The target is a bacterial acetyltransferase of the GNAT family: MKVIRTTNADPRYRSLVRELDRFLAVTDGEDHGFYDQFNGSDDIPYVLVAEAEGEAVACGALKPYDPTTLEVKRMYTAEAYRGRGIAVRLLQELEAWARELGYRRLVLETGKRQVAAIRLYEKYGFSRMAENYGPYRTMDNSVCMERML

The starting design is a minibinder of 71 residues: GMSSAEIARRIRKIRRMIRKAQRMLEEVQEEGRRAAGSGGDPRAQYARRYREEMLEAAILYLQKKLARLQQ

Folding the sequences together gives this model.
């Protein structure tokens, strides 16, 4: 299994993001319209693809949020490859990249119903924020988490 | 099913959230104006634009939600 730093134009990444969007459309319910506006963005500057057995199977990305903070975006692992620690490998590489870029904090948002994702982030070392960040301060179904680097 | 009282409470909550998001957007825009006077860090400019876009999207979403409740 290999983790590759690439761009938002990479066809492997774009294909995985389409899978993620389809999954989120089912699970976000009535809030999908809001979240859809962010999931369609193609200007994310820091993109990872994971390959296993010659196939692109997972992705993750970082987006600048403020001078010391990057937002973790587009975390997705194809269903057949879940439970193999691939998401942890992606988070480790995203964290290493964030440190190389000089950032001191990671933040992320996920829906309250994404129980497995929340558990993964907590075990990795993210903590729930006392107050959500950005527009998620106005969203009841958002869970915001942070990790100091 | 929601009662008239429940609908009114939800409308008031959404209006408060819209005002909050509008104030946050004004703060980000003001930050950008101050930074323009001291030159531009491309990463900082990118991040400010992203925060603006997030808040603009949230305001639009909340306004749509409000309109549905007022039908």
């Amino acid at each position: 299994m290999k983790v590759i730093r690439t761009t938002n134009a990479d066809p492997r990444y774009r294909s995985l993001v389409r899978e993620l969007d389809r999954f989120l459309a089912v699970t976000d319910g009535e809030d999908h319209g809001f979240y859809d506006q962010f999931n369609g963005s193609d200007d994310i500057p820091y993109v990872l693809v994971a390959e296993a057995e010659g196939e692109a199977v997972a992705c993750g990305a970082l987006k600048p949020y403020d001078p010391t903070t990057l937002e973790v975006k587009r975390m997705y692992t194809a269903e057949a490859y879940r439970g193999r620690g691939i998401a942890v490998r992606l988070l480790q590489e995203l964290e290493a990249w964030a440190r190389e870029l000089g950032y001191r904090r990671l933040v992320l948002e996920t829906g309250k119903r994404q129980v497995a994702a929340i558990r993964l982030y907590e075990k990795y070392g993210f903590s729930r924020m006392a107050e959500n960040y950005g527009p998620y301060r106005t969203m009841d179904n958002s869970v915001c988490m942070e990790r100091m680097l | 099913g929601m009662s008239s009282a429940e609908i009114a409470r939800r409308i008031r909550k959404i209006r408060r959230m819209i005002r909050k998001a509008q104030r946050m957007l004004e703060e980000v825009q003001e930050e950008g104006r101050r930074a323009a006077g001291s030159g531009g860090d491309p990463r900082a400019q990118y991040a400010r634009r992203y925060r603006e876009e997030m808040l603009e999207a949230a305001i639009l979403y909340l306004q749509k939600k409000l309109a549905r409740l007022q039908q």

The binder meets the target with two helices. Helix 1 lies against the target stretch from G134 to D140, which includes positive R137 and negative D140. Helix 2 runs from the target's L101 and Y103, past D43 and the strand residues K63, P64, Y65 and E71, to an aromatic patch around F34 and F38.

All structures and outcomes here are computed rather than measured, with each effect drawn from a comparison of predicted interfaces. Each mutant is made from the parent, meaning the best design so far, and judged against it.

## Mutant 1: A47M/Y50S

Adding A47M/Y50S to the binder is predicted to make binding much weaker. In the parent's helix 2, A47 sits against the target's P64 and Y65, while Y50 lies across target residues K63, Y65 and E71 and hydrogen bonds to E71. The mutant cannot be placed reliably on the target, so its contacts are unknown. Methionine may crowd a tight spot, and serine lacks the reach of tyrosine, but their effects cannot be separated here.

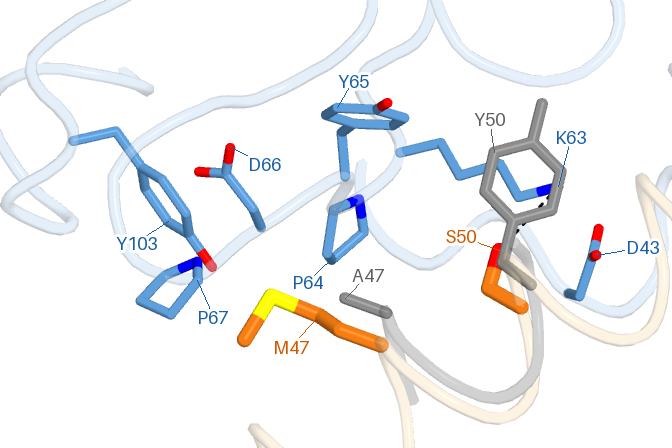
A47M/Y50S near target residues K63, P64 and Y65, with old side chains in gray, new ones in orange and the target's residues in blue. Only one of the repeated predictions is pictured each time, with dashes for its possible hydrogen bonds; the discussion ignores those that don't recur across predictions.

## Mutant 2: Y46E

Y46E versus the parent: far weaker predicted binding. Y46, on helix 2, rests against the target's D43, P45, K63 and P64 and hydrogen bonds to the backbone of D43. With glutamate, no dependable bound structure emerges. Losing the broad ring probably hurts, as might bringing a negative charge close to target D43.

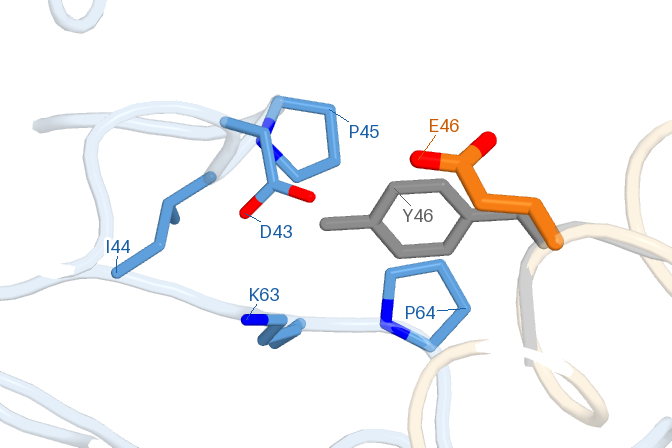
Y46E laid onto the parent's pose, beside target residues D43, P45, K63 and P64.

## Mutant 3: M24E/Y50G

Were the binder to take on M24E/Y50G, the expected result would be a large loss of binding. M24, on helix 1, touches the target's G134 and R137, and Y50 covers the target's strands. How the mutant would sit is uncertain. Glycine removes a whole side chain and tends to destabilize helices, while glutamate puts charge in place of a nonpolar contact. Either edit could be responsible.

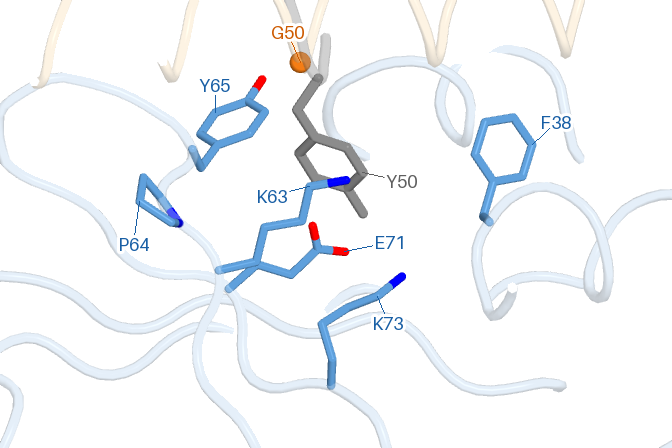
Y50G near target residues K63, Y65, E71 and K73.

## Mutant 4: R51Y

The R51Y mutant is one to drop, as it is predicted to bind much worse. R51, on helix 2, lies along the target's Y65 and hydrogen bonds to its backbone. The mutant has no trustworthy placement. A rigid ring probably cannot reproduce the way arginine bends along a neighbor and donates a hydrogen bond from its tip.

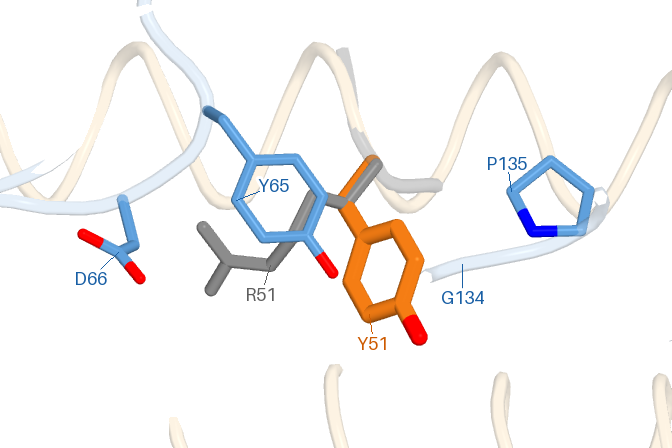
R51Y near target residues Y65, D66 and P135.

## Mutant 5: G1S

The binder bearing G1S is modelled to engage the target about as tightly as the parent does. Neither glycine nor serine makes a lasting target contact from this loop at the start of the chain. Elsewhere, binder A57 picks up a contact with target F34, without evident benefit, and the edit is left behind.

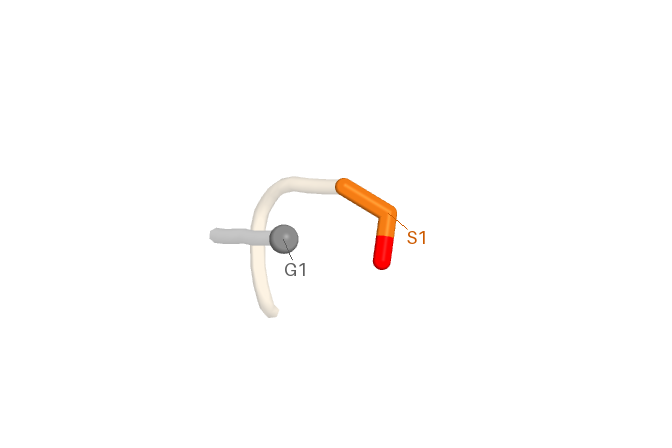
G1S, with no target residue close enough to be drawn.

## Mutant 6: M24R

Predicted consequence of M24R: greatly weakened binding. Methionine leans on the target's G134 and R137, whereas the arginine mutant finds no convincing position. Repulsion from target R137 is plausible, as is the loss of a nonpolar contact. The latter would also fit M24E/Y50G, although the second edit clouds that comparison.

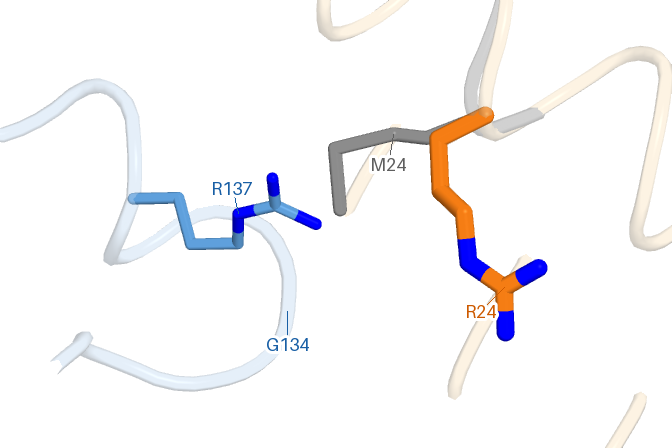
M24R laid onto the parent's pose, beside target residues G134 and R137.

## Mutant 7: R51W

Adding R51W is expected to make binding far weaker. The arginine that grips target Y65 is again replaced, and the bound arrangement becomes uncertain. Since tyrosine and tryptophan both fare badly, the position seems to need arginine's flexibility, charge or hydrogen bonding more than added aromatic surface.

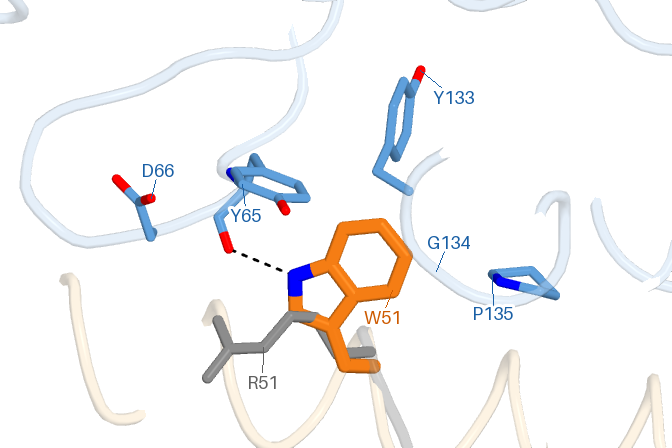
R51W near target residues Y65, D66, Y133 and P135.

## Mutant 8: A47F

A47F against the parent: much weaker computed binding. Alanine's methyl group fits against the target's P64 and Y65, and with phenylalanine the complex is too uncertain to read. The likely cause is a lack of room, which would fit A47M/Y50S too. A small interface residue does not always mark a cavity to fill.

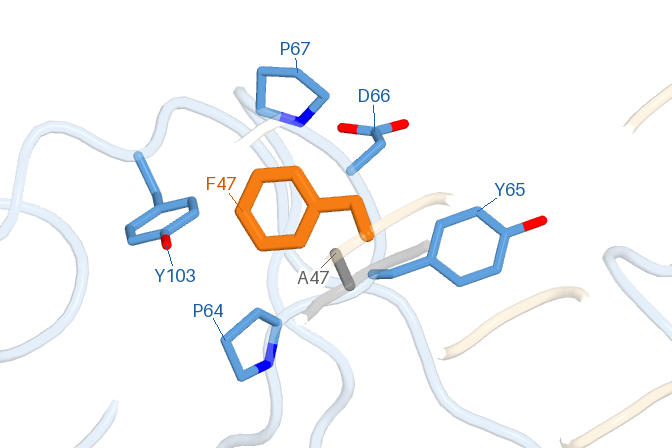
A47F near target residues P64, Y65, P67 and Y103.

## Mutant 9: Y50F/L60M

Were the binder to take on Y50F/L60M, predicted binding would fall sharply. Y50F keeps the ring but removes the hydroxyl that bonds to target E71. L60, further along helix 2, only grazes target Q37. The mutant offers no reliable contacts to inspect. The hydroxyl is the more natural suspect, but neither edit is tested alone.

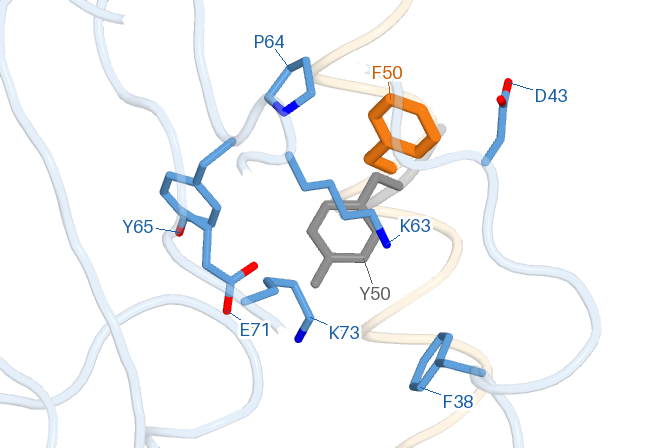
Y50F near target residues K63, Y65, E71 and K73.

## Mutant 10: R43Y/Y46F

The R43Y/Y46F mutant is discarded, with far worse modelled binding. R43, on helix 2, hydrogen bonds to the backbone of target L101 and touches target Y103, while Y46 bonds to the backbone of target D43. The mutant settles into no clear binding mode. Both edits may remove hydrogen bonds that hold the helix in register, and their shares of the loss are unknown.

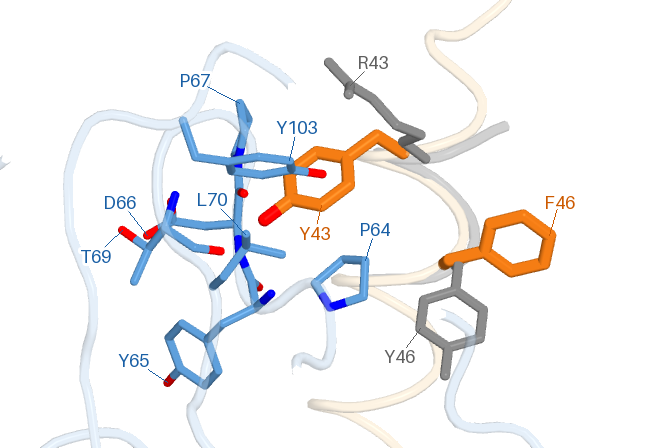
R43Y/Y46F laid onto the parent's pose, near target residues P64, Y65, P67 and Y103.

## Mutant 11: M2L/K20R

The binder bearing M2L/K20R is predicted to engage the target much less tightly than the parent does. M2, in the opening loop, has no persistent target contact. K20, on helix 1, touches target R137 despite their like charges. The mutant's placement is unresolved. A bulkier positive group might aggravate that pairing, but the contacts do not really explain so large a loss from such conservative edits.

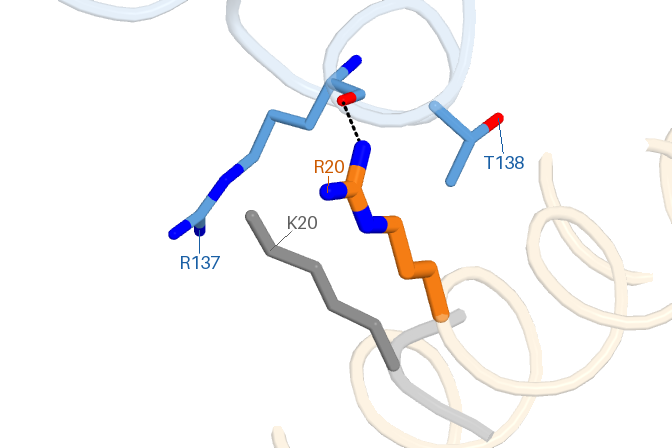
K20R beside target residues R137 and T138.

## Mutant 12: M17K

Computed consequence of M17K: greatly strengthened binding. M17, on helix 1, rests on target T138. Lysine preserves that contact and adds a salt bridge to target D140, which already pairs with binder K13 in the starting design. Lysine probably suits the spot because its hydrocarbon stem stands in for methionine while its tip reaches the acid. This mutant becomes the parent.

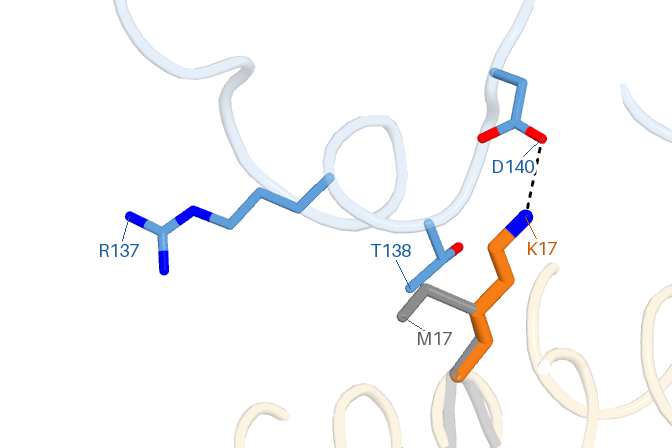
M17K beside target residues R137, T138 and D140.

## Mutant 13: A21L

Adding A21L is predicted to make binding tighter. One turn along helix 1 from K17, alanine only brushes target T138. Leucine reaches both P135 and T138 of the target, apparently filling spare room with nonpolar surface. Binder Y61 loses its contact with target M139, but the balance is favorable, and the parent now carries M17K/A21L.

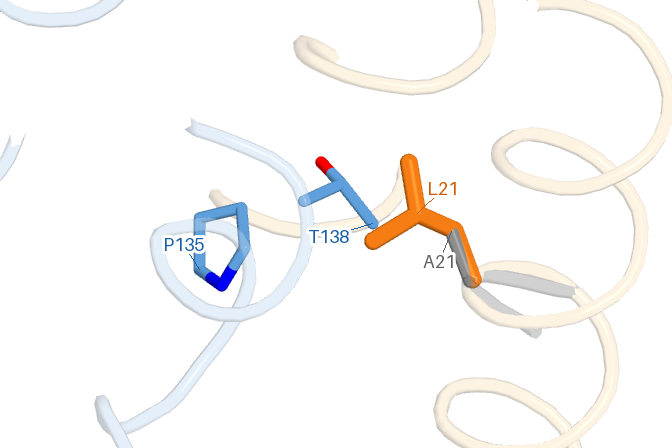
A21L beside target residues P135 and T138.

## Mutant 14: M54F

M54F versus the parent: about equivalent in predicted binding. In this parent, M54 on helix 2 touches the target's P135 and Y136. Phenylalanine retains these and also reaches the target's Y35 and F38, while binder A58 gains contact with target P135. The contacts do not explain why this wider footprint brings no gain. Methionine stays.

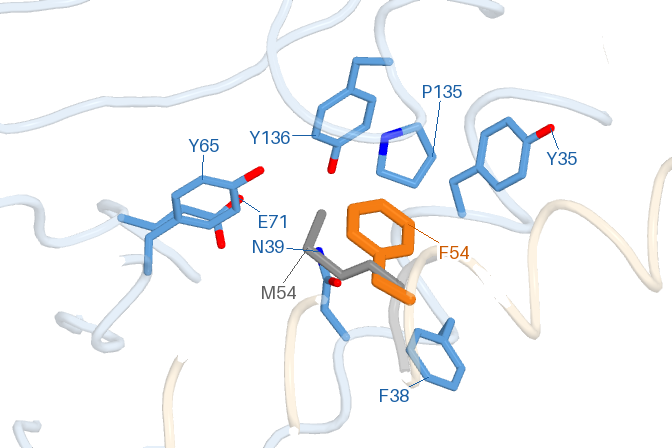
M54F among target residues Y35, F38, P135 and Y136.

## Mutant 15: L55D/L62F

Were the binder to take on L55D/L62F, the expected result would be improved binding. Both positions are on helix 2. L55 lies against target P135, which aspartate only skims. L62 has no consistent target contact, whereas phenylalanine reaches the target's T138 and M139. Binder residues A57, A58 and Y61 also gain contacts with target F34, P135 and M139, respectively. The new ring looks like the helpful edit, though this mutant alone cannot establish that. Both edits join the parent.

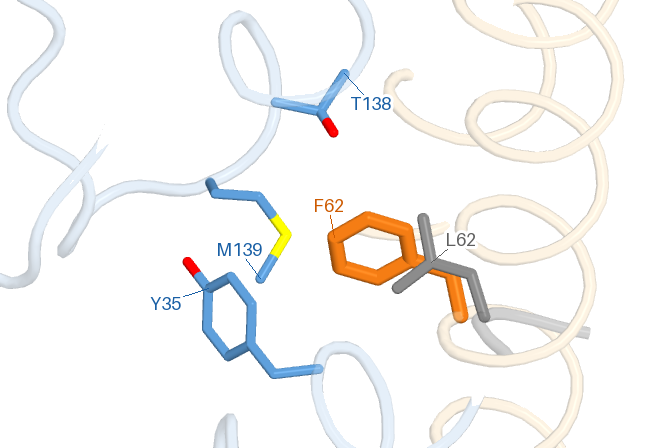
L62F near target residues Y35, T138 and M139.

## Mutant 16: F62L

The F62L mutant is set aside, since it is predicted to bind worse. It restores leucine while keeping D55, which isolates position 62. Where phenylalanine covers the target's T138 and M139, leucine makes only glancing contact with T138. Binder A57 also loses target F34, and binder Y50 loses a hydrogen bond that it makes to target K73 in the parent. F62 therefore helps in this background, perhaps by seating helix 2 more firmly, and it is retained.

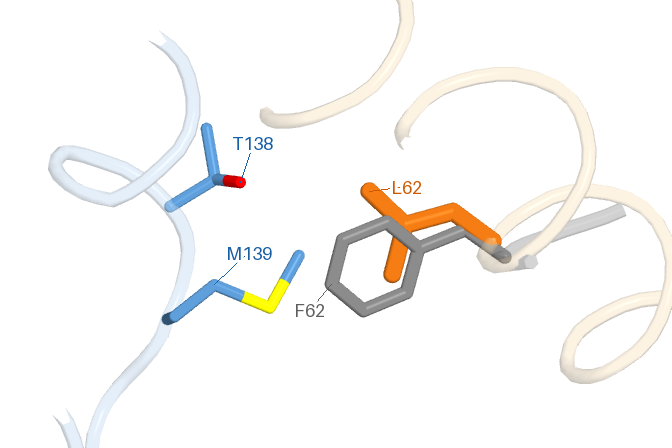
F62L beside target residues T138 and M139.

## The resulting design

The best design carries M17K/A21L/L55D/L62F: GMSSAEIARRIRKIRRKIRKLQRMLEEVQEEGRRAAGSGGDPRAQYARRYREEMDEAAILYFQKKLARLQQ

Its interface is modelled with confidence, and its predicted binding is far better than that of the starting design.

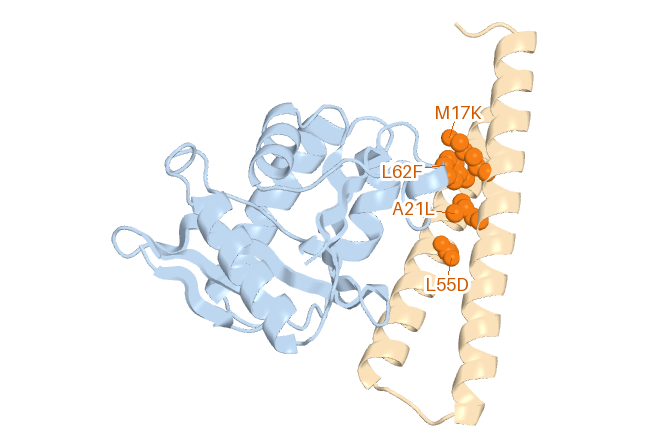
The whole final complex, with the target in pale blue, the binder in pale orange and the side chains of M17K/A21L/L55D/L62F as orange spheres.

## What this target wants

Around the target's strands, the predictions favor keeping helix 2 as it starts: tyrosine at 46, a small residue at 47 and arginine at 51. Binder R43 and Y50 also supply hydrogen bonds and look worth preserving, although they are only ever edited alongside another position.

The predicted gains lie along the target's P135 to D140 stretch. There the binder benefits from lysine at 17 to pair with target D140, leucine at 21 against target P135 and T138, and phenylalanine at 62 over target T138 and M139. Nonpolar methionine remains favored at binder position 24, and position 54 accepts methionine or phenylalanine. Aspartate at 55 is carried along with no demonstrated benefit of its own.

The predictions argue against glutamate at binder position 46, a bulky side chain at 47, aromatic rings at 51 and arginine at 24. They favor added bulk where a side chain falls short of the target, as at 21 and 62, and give no reward for it in the well-seated positions tried.